Mutating an antibody against a MoaD/ThiS family protein

The target is a MoaD/ThiS family protein from Methanomicrobiaceae: MVSIEITVFARFKETFGGLRKLEISEDKCRDFSVKDALLKLCSETEGGYEVLFDSDEEILDSVLLMHNKKRISAGDADDIIIQDGDGIVLYPPVSGG

The starting antibody Fv, numbered sequentially along each chain: VH: QVQLKQSDAELVKPGASVKISCKASGYTFNKNSMHWVKQKPEQGLDWIGYILLKLDIAKYNEKFKDKVTLTADKSSSTASMHLNSLTSEDSAVYFCKRPKKGIEYWGQGTTLTVSS VL: DILMTQSHKFMSTSVGDRVSITCKASQDISNRFAWYQQKPGRSPKVLIYSASTRYTGVPDRFTGSGSGTDFTLTISNVQSEDLTDYFCQQGSWRTRTFGVGTKLELK

The predicted pose of the binder on its target:
């Protein structure tokens, strides 16, 4: 099993409830990206898709996204394959944007 | 080249069940979701729901949640839509589609005719 | 649900003309909006996504504009192959709704 943690801040806590753990079987995680992890999180969370994704399954550019303490762009999320013990951090869009 | 090939047209009786399949080729089957859409003649399009292919998790438009079951089979690269308790209101063309930014793929459509 | 209203079911035009097809959403959808073209017996094809971005391979005579509730597809220099059906679509992740379509026909 591959386990990752997703830490959620600010108003995203209202949707996701804070820290989330996701577990993926190793045979399914060979090409499991950061984007896939967010898709899985949203599948388990009512209202999640509407706050993180546009209608084309692309992460909203306004979402601040970190992988293992490094800020990444929404466009890079599908290219980063998760590993066991990875951490993801979500911040909502800055007010006024 | 990415292709979505759907199963052949169906003529079925009211009360029956049917499976409409959508086979993907030309890229990794399980990368994104598969969406399903209903179109009746001279009517708009109704979005049915989607399935997250890698995760095998389906979500439904409330209108269809008791009518439709979505499944995926990675080994055959096939997504399927199961419709139950068919009535004449289910007669339509059904499409599978795969959304992707800048590139969207549609199956050719499967005509379902429910006739007594 | 968000209603998508295309006020004209039919529009007449001539080859070479400019025509504009409109669609109104019942509430603000920002740019979560697409235009589709559908020829008889064929699946729909996306022309414009995110309100104004041309899908790959779509000729530049097709232009999408608008945001919020009012959206327009403009076809400049109409070609004979453009005389077909056009649907608007709003696309929230959980639900998507379509307009009933506008058929563009020869005057």

All structures and binding effects here are computed, not measured, and may be mistaken.

Problem: What does phenylalanine in place of heavy-chain Tyr50, in CDR-H2, do?

Solution: It is predicted to stabilize the complex. A hydrogen bond to target Tyr49 gives way to packing against that residue, and light-chain Trp93 gains contact with target Phe53. This patch may suit a plain ring better than a hydroxyl. The variant becomes the running best.

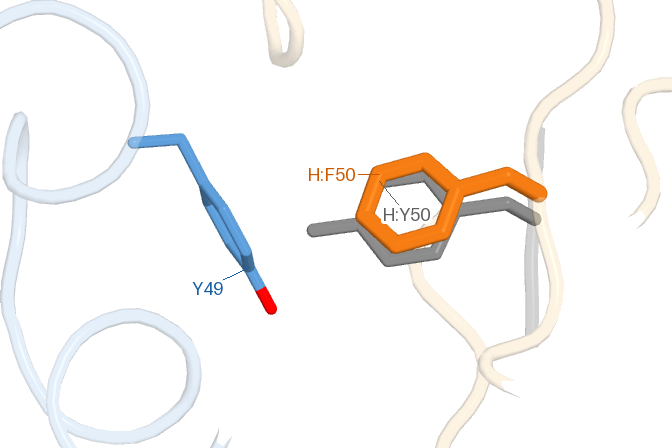
Phenylalanine (orange) in place of heavy-chain Tyr50 (gray), beside target Tyr49 (blue). Only one of the repeated predictions is pictured each time, with dashes for its possible hydrogen bonds; the text counts only contacts that most of the models share.

Problem: What about tyrosine in place of both heavy-chain Leu55 and Lys101?

Solution: The pair is computed to be highly unfavorable. No reliable pose emerges to show why. Leu55 had nestled against target Phe32, Leu39 and Lys40, and Lys101 against target Asp56 and Glu58; either site might resist a bulky ring.

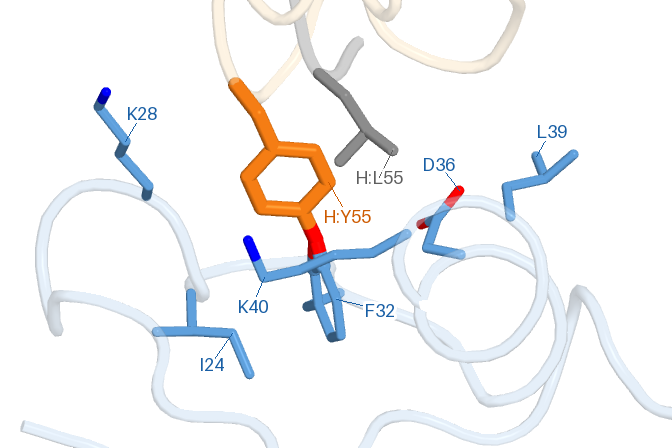
Tyrosine in place of heavy-chain Leu55, near target Phe32, Leu39 and Lys40.

Problem: How does tyrosine in place of heavy-chain Phe50 fare with proline in place of heavy-chain Lys54?

Solution: Binding is predicted to weaken sharply, and the antibody cannot be placed with confidence. Tyrosine merely restores the starting residue, so suspicion falls on proline, which cannot reproduce lysine's salt bridge to target Asp36 or its hydrogen bond to the target's Asp31 backbone.

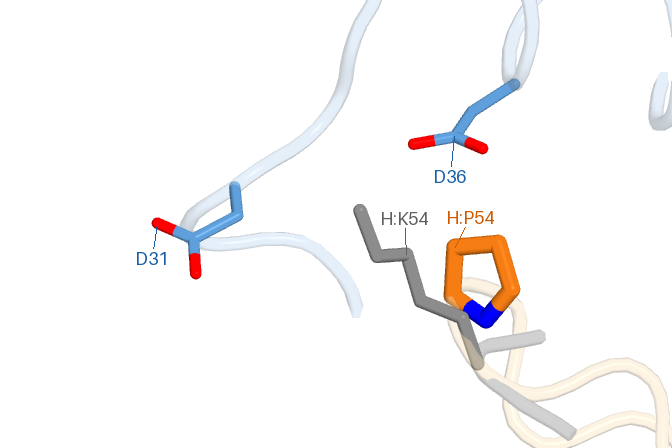
Proline in place of heavy-chain Lys54, near target Asp31 and Asp36.

Problem: What follows from glutamine in place of heavy-chain Ile57 and histidine in place of light-chain Gly91?

Solution: The variant is inferior by the score. Glutamine hydrogen-bonds to target Ser43, where isoleucine packed, and histidine bonds to target Ser55, which glycine only grazed. Heavy-chain Lys59, however, loses its hold on target Ser43. The new bonds may not repay the cost of shedding water.

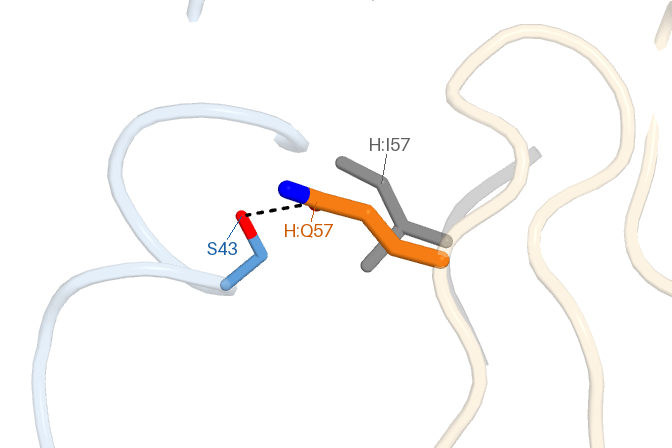
Glutamine in place of heavy-chain Ile57, beside target Ser43.

Problem: What happens with tryptophan in place of light-chain Tyr49 and histidine in place of light-chain Arg96?

Solution: The modelled interface is about as good as before. The old residues only brushed target Asp56 and Ser55, respectively, and the new ones make no lasting contact, so little seems at stake in this pose. Neither mutation is kept.

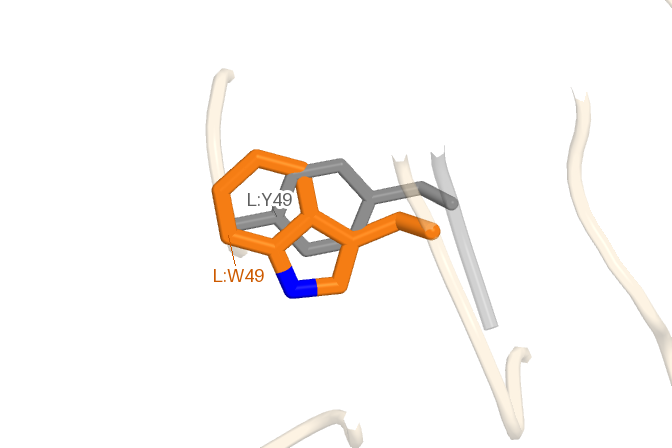
Tryptophan in place of light-chain Tyr49, with the old binder laid onto the new pose and no target residue close enough to draw.

Problem: What is the effect of phenylalanine in place of heavy-chain Ser33 and methionine in place of light-chain Arg32?

Solution: Together they are predicted to strengthen binding. In CDR-H1, serine's hydrogen bonds to target Glu57 give way to a ring lying against target Leu39, Tyr49 and Glu57. In CDR-L1, arginine's bond to the target's Glu50 backbone is exchanged for methionine packing on target Tyr49, Asp54 and Ser55.

The pose shifts, separating heavy-chain Phe50 from target Tyr49 and heavy-chain Lys59 from target Ser43. Nonpolar cover around the target's tyrosine plausibly outweighs the lost bonds. Both mutations join the running best.

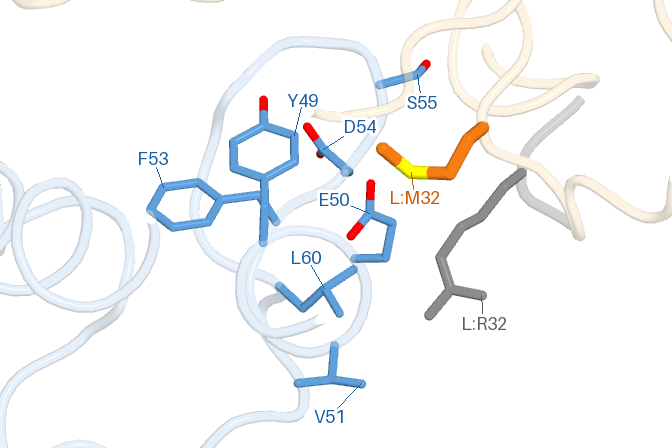
Methionine in place of light-chain Arg32, near target Tyr49, Glu50, Asp54 and Ser55.

Problem: How does histidine in place of heavy-chain Leu52 compare?

Solution: The modelled interface deteriorates. Leucine rested against target Leu39, which histidine hardly reaches, and nearby heavy-chain Lys54 and Leu55 lose some packing too. A polar ring is probably a poor partner for that greasy side chain.

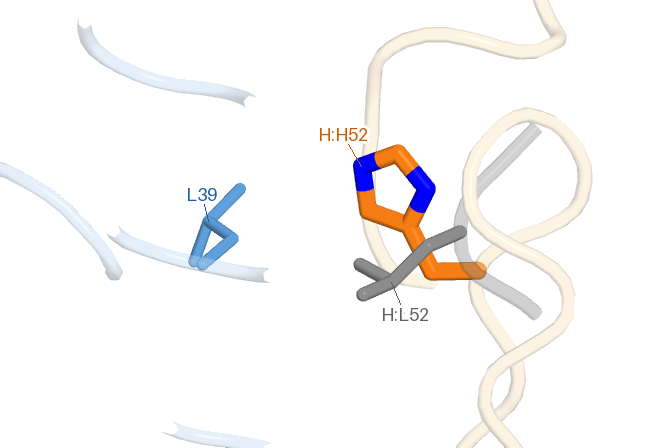
Histidine in place of heavy-chain Leu52, beside target Leu39.

Problem: What comes of histidine in place of heavy-chain Pro99 and threonine in place of heavy-chain Ile103, both in CDR-H3?

Solution: This variant is superior by the score. Histidine retains proline's packing on target Glu57 and adds a hydrogen bond to target Asp56, a sensible match of donor to acidic loop. Position 103 has no steady contact before or after, though an indirect contribution remains possible. Both mutations are carried forward in the running best.

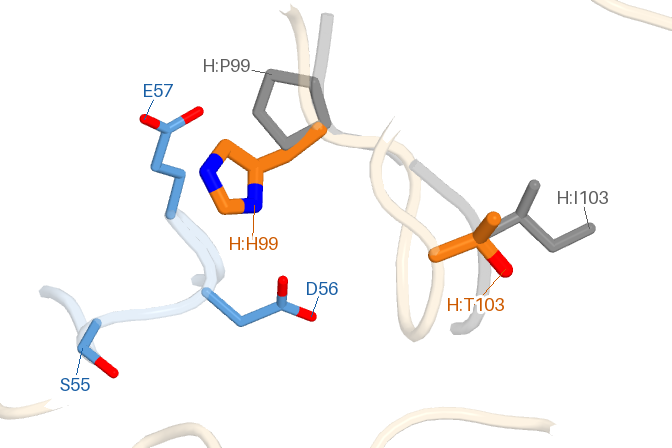
Histidine in place of heavy-chain Pro99 and threonine in place of heavy-chain Ile103, with target Ser55, Asp56 and Glu57.

Problem: What does glycine in place of heavy-chain Lys100 do?

Solution: It is predicted to destabilize the complex. Neither residue holds onto the target, yet heavy-chain Lys31 loses its salt bridge to target Asp79, and heavy-chain Asn32 its hydrogen bond to target Lys35. The cause looks indirect, perhaps a looser loop or less positive charge facing an acidic surface.

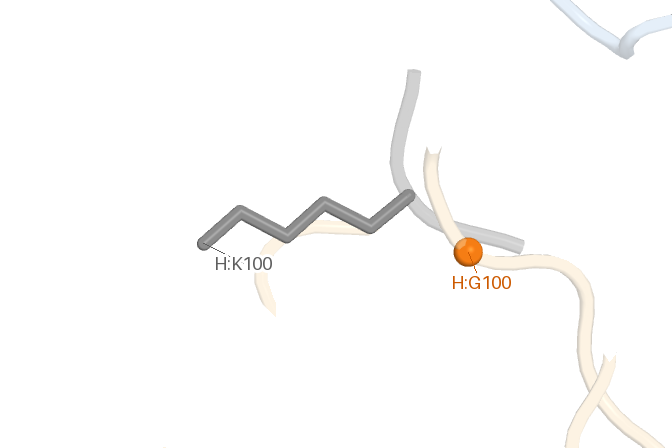
Glycine in place of heavy-chain Lys100, with no target residue close enough to draw.

Problem: What about asparagine in place of heavy-chain Lys54 with isoleucine in place of heavy-chain Leu55?

Solution: The modelled interface deteriorates badly. Asparagine keeps the bond to the target's Asp31 backbone, but offers target Asp36 a neutral hydrogen bond instead of a salt bridge and no longer packs on target Cys29 or Phe32. Isoleucine preserves leucine's contacts and adds target Asp36. The pose shifts, and either the lost charge or the altered shape could be responsible.

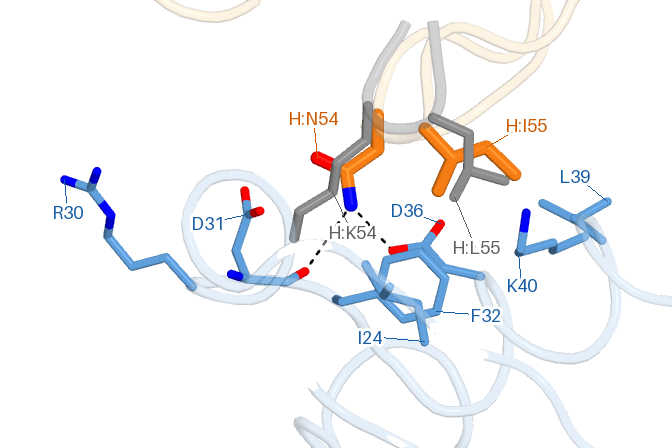
Asparagine in place of heavy-chain Lys54 and isoleucine in place of heavy-chain Leu55, near target Asp31, Phe32, Asp36 and Leu39.

Problem: How does phenylalanine in place of light-chain Ser92, in CDR-L3, fare?

Solution: It is computed to be unfavorable. Like serine, the ring only skims target Glu50. Light-chain Trp93 and Arg94 gain some packing, but light-chain Met32 leaves target Tyr49 and light-chain Ser50 loses its backbone bond to target Ser55. The bulk seems to disturb neighbours without finding a partner.

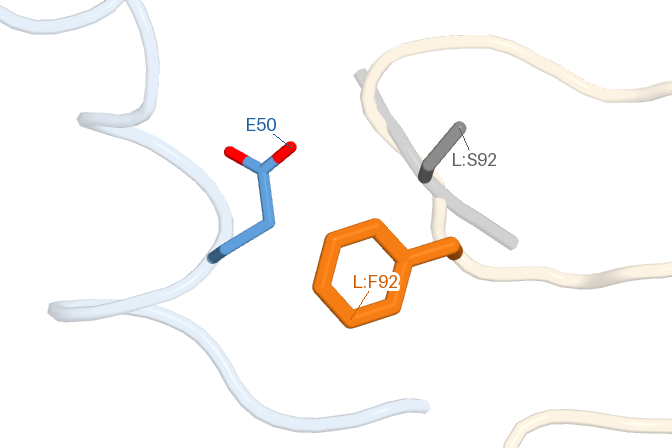
Phenylalanine in place of light-chain Ser92, near target Glu50.

Problem: What happens with histidine in place of heavy-chain Leu52 and asparagine in place of light-chain Trp93?

Solution: The variant is far inferior by the score. Histidine loses contact with target Leu39. Asparagine keeps the backbone hydrogen bond to target Glu50 but gives up tryptophan's packing on target Cys42, Ser43 and Tyr49. Histidine alone cost less, which suggests that the broad ring matters.

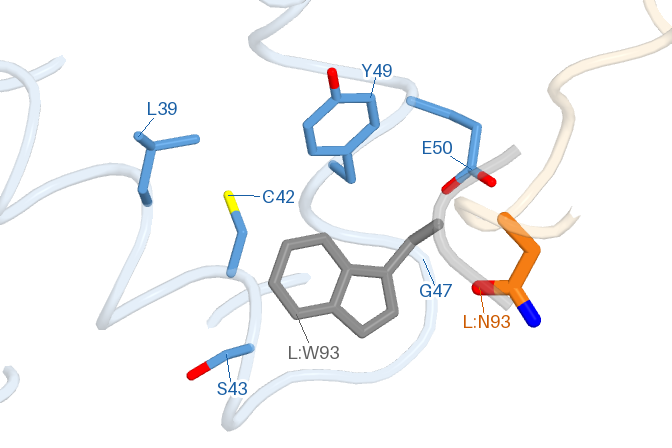
Asparagine in place of light-chain Trp93, near target Cys42, Ser43, Tyr49 and Glu50.

Problem: What is the result of glutamine in place of light-chain Met32?

Solution: Binding is predicted to weaken. Methionine lay against target Tyr49, Asp54 and Ser55, whereas glutamine finds no stable contact and the pose moves. The two are similar in length, so nonpolar character is probably what counts, in keeping with the earlier replacement of arginine here.

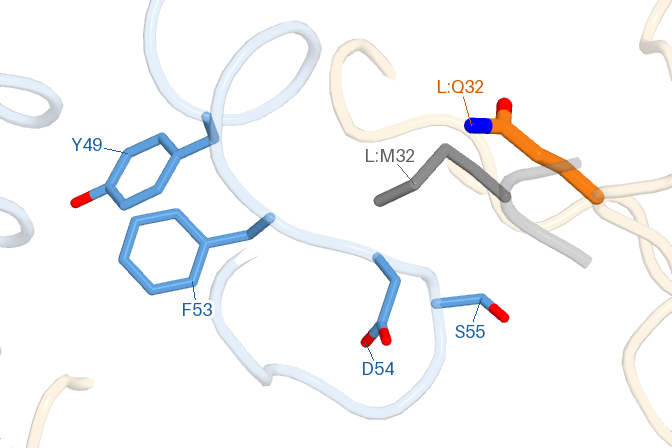
Glutamine in place of light-chain Met32, near target Tyr49, Asp54 and Ser55.

Problem: How does isoleucine in place of heavy-chain Leu55 combine with glycine in place of heavy-chain Lys100?

Solution: The combination is predicted to destabilize the complex greatly. Isoleucine touches target Phe32, Leu39 and Lys40 just as leucine did, and position 100 still makes no steady contact. Glycine alone was less damaging, so isoleucine appears to add a penalty, though the contacts do not explain it.

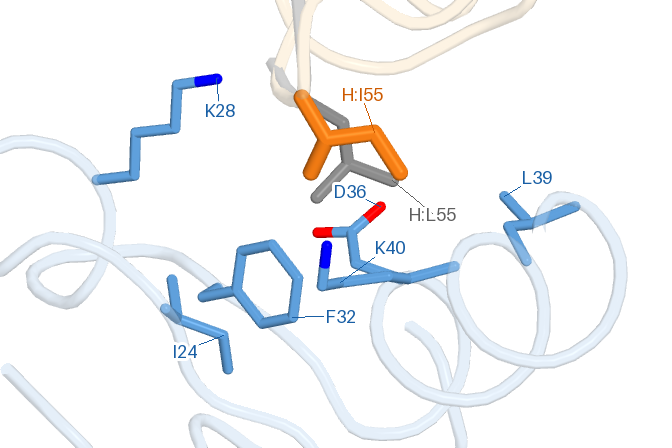
Isoleucine in place of heavy-chain Leu55, near target Phe32, Leu39 and Lys40.

Problem: What does arginine in place of heavy-chain Lys54 do?

Solution: It is computed to be strongly unfavorable. Arginine forms salt bridges with both target Asp31 and Asp36, but its backbone partner switches from target Asp31 to Lys28, and packing on target Cys29 disappears. Heavy-chain Asp56 also loses its salt bridge to target Lys28. Charge alone seems insufficient, and the larger head may displace its neighbours.

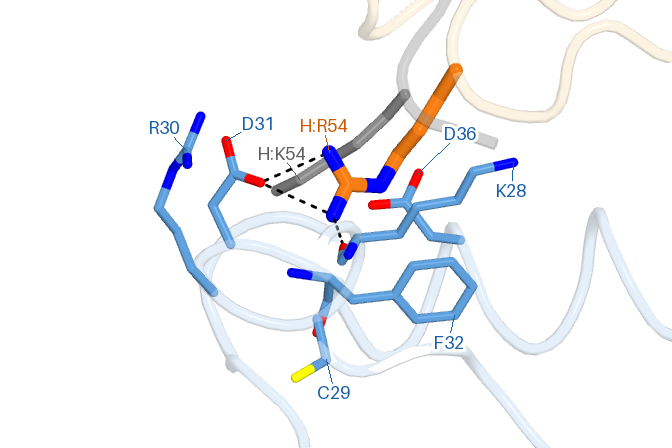
Arginine in place of heavy-chain Lys54, near target Lys28, Asp31 and Asp36.

Problem: What about lysine in place of heavy-chain Ile57 and threonine in place of light-chain Ser92?

Solution: This variant is inferior by the score. Isoleucine's packing on target Ser43 dwindles to lysine's glancing contact with target Ser43 and Glu44, while threonine loses serine's faint touch on target Glu50. The pose shifts and CDR-H1 sheds contacts. Neither mutation can be singled out.

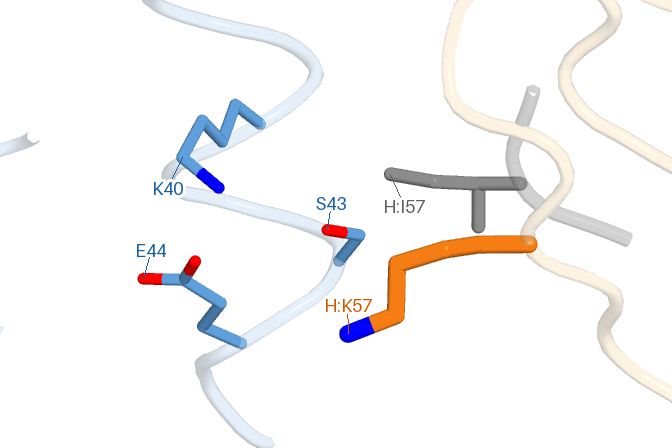
Lysine in place of heavy-chain Ile57, near target Ser43 and Glu44.

Problem: How does leucine in place of heavy-chain Lys54 compare?

Solution: The modelled interface deteriorates. Leucine packs on target Asp31 and Asp36 but can form neither lysine's hydrogen bond nor its salt bridge. Heavy-chain Lys31 takes over both, at the expense of contacts with target Asp78 and Asp79. That compensation may be why leucine costs less than arginine.

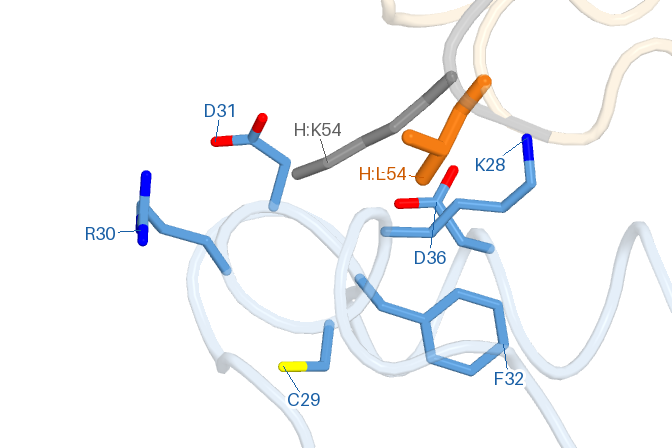
Leucine in place of heavy-chain Lys54, near target Asp31 and Asp36.

Problem: What follows from histidine in place of both heavy-chain Leu52 and light-chain Asn31?

Solution: Binding is predicted to weaken substantially. Packing on target Leu39 again fades. Where asparagine grazed target Ser55, the light-chain histidine also skims target Glu50, Phe53 and Asp54 without engaging them firmly. The drop exceeds that from the heavy-chain mutation alone, for reasons these faint contacts leave unclear.

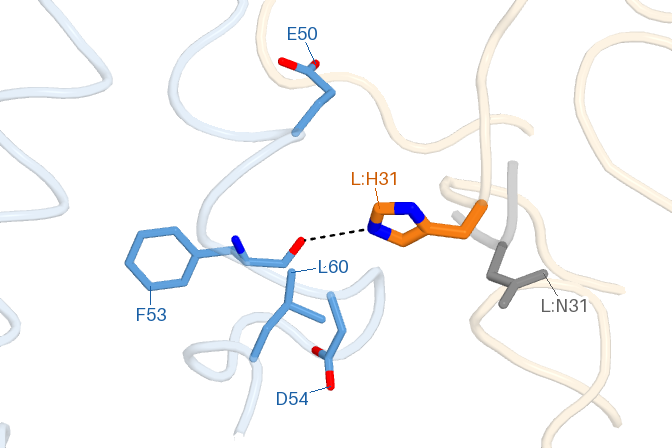
Histidine in place of light-chain Asn31, near target Glu50, Phe53 and Asp54.

The best design overall carries heavy-chain Phe33, Phe50, His99 and Thr103 with light-chain Met32. It is far superior to the start by the score, and its predicted interface is moderately confident.

Its sequence: VH: QVQLKQSDAELVKPGASVKISCKASGYTFNKNFMHWVKQKPEQGLDWIGFILLKLDIAKYNEKFKDKVTLTADKSSSTASMHLNSLTSEDSAVYFCKRHKKGTEYWGQGTTLTVSS VL: DILMTQSHKFMSTSVGDRVSITCKASQDISNMFAWYQQKPGRSPKVLIYSASTRYTGVPDRFTGSGSGTDFTLTISNVQSEDLTDYFCQQGSWRTRTFGVGTKLELK

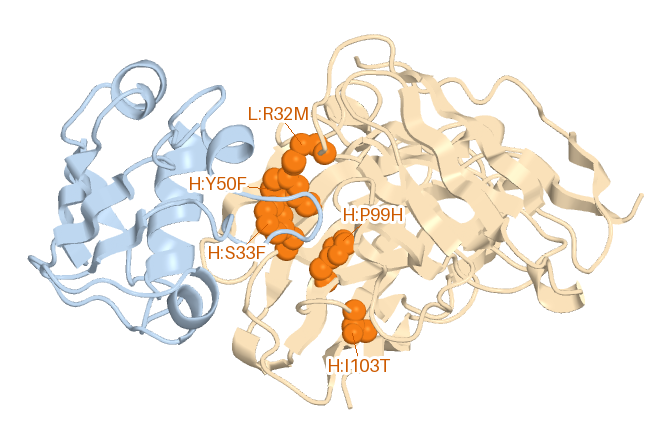
The final complex, with the target pale blue, the binder pale orange and side chains that differ from the start as orange spheres.

Against this target, the predictions favor nonpolar cover around its Leu39 and Tyr49, supplied by heavy-chain Phe33 and Leu52 and light-chain Met32 and Trp93. Heavy-chain Leu55 extends that cover to target Phe32, and heavy-chain Ile57 to target Ser43. Phenylalanine is preferred to tyrosine at heavy-chain position 50, at least in the early pose.

The surrounding acidic residues call for well-fitted donors and positive charges. Heavy-chain Lys54, which no tested replacement matches, meets target Asp36, and heavy-chain Lys31 meets target Asp78 and Asp79. Heavy-chain His99 and His35 bond to target Asp56 and Glu57, respectively.

The predictions argue against polar replacements at heavy-chain Leu52 or light-chain Met32 and Trp93, a bulky ring at light-chain Ser92, and glycine at heavy-chain Lys100. They also discourage assuming that lookalikes are interchangeable, whether arginine for heavy-chain Lys54 or, less certainly, isoleucine for heavy-chain Leu55.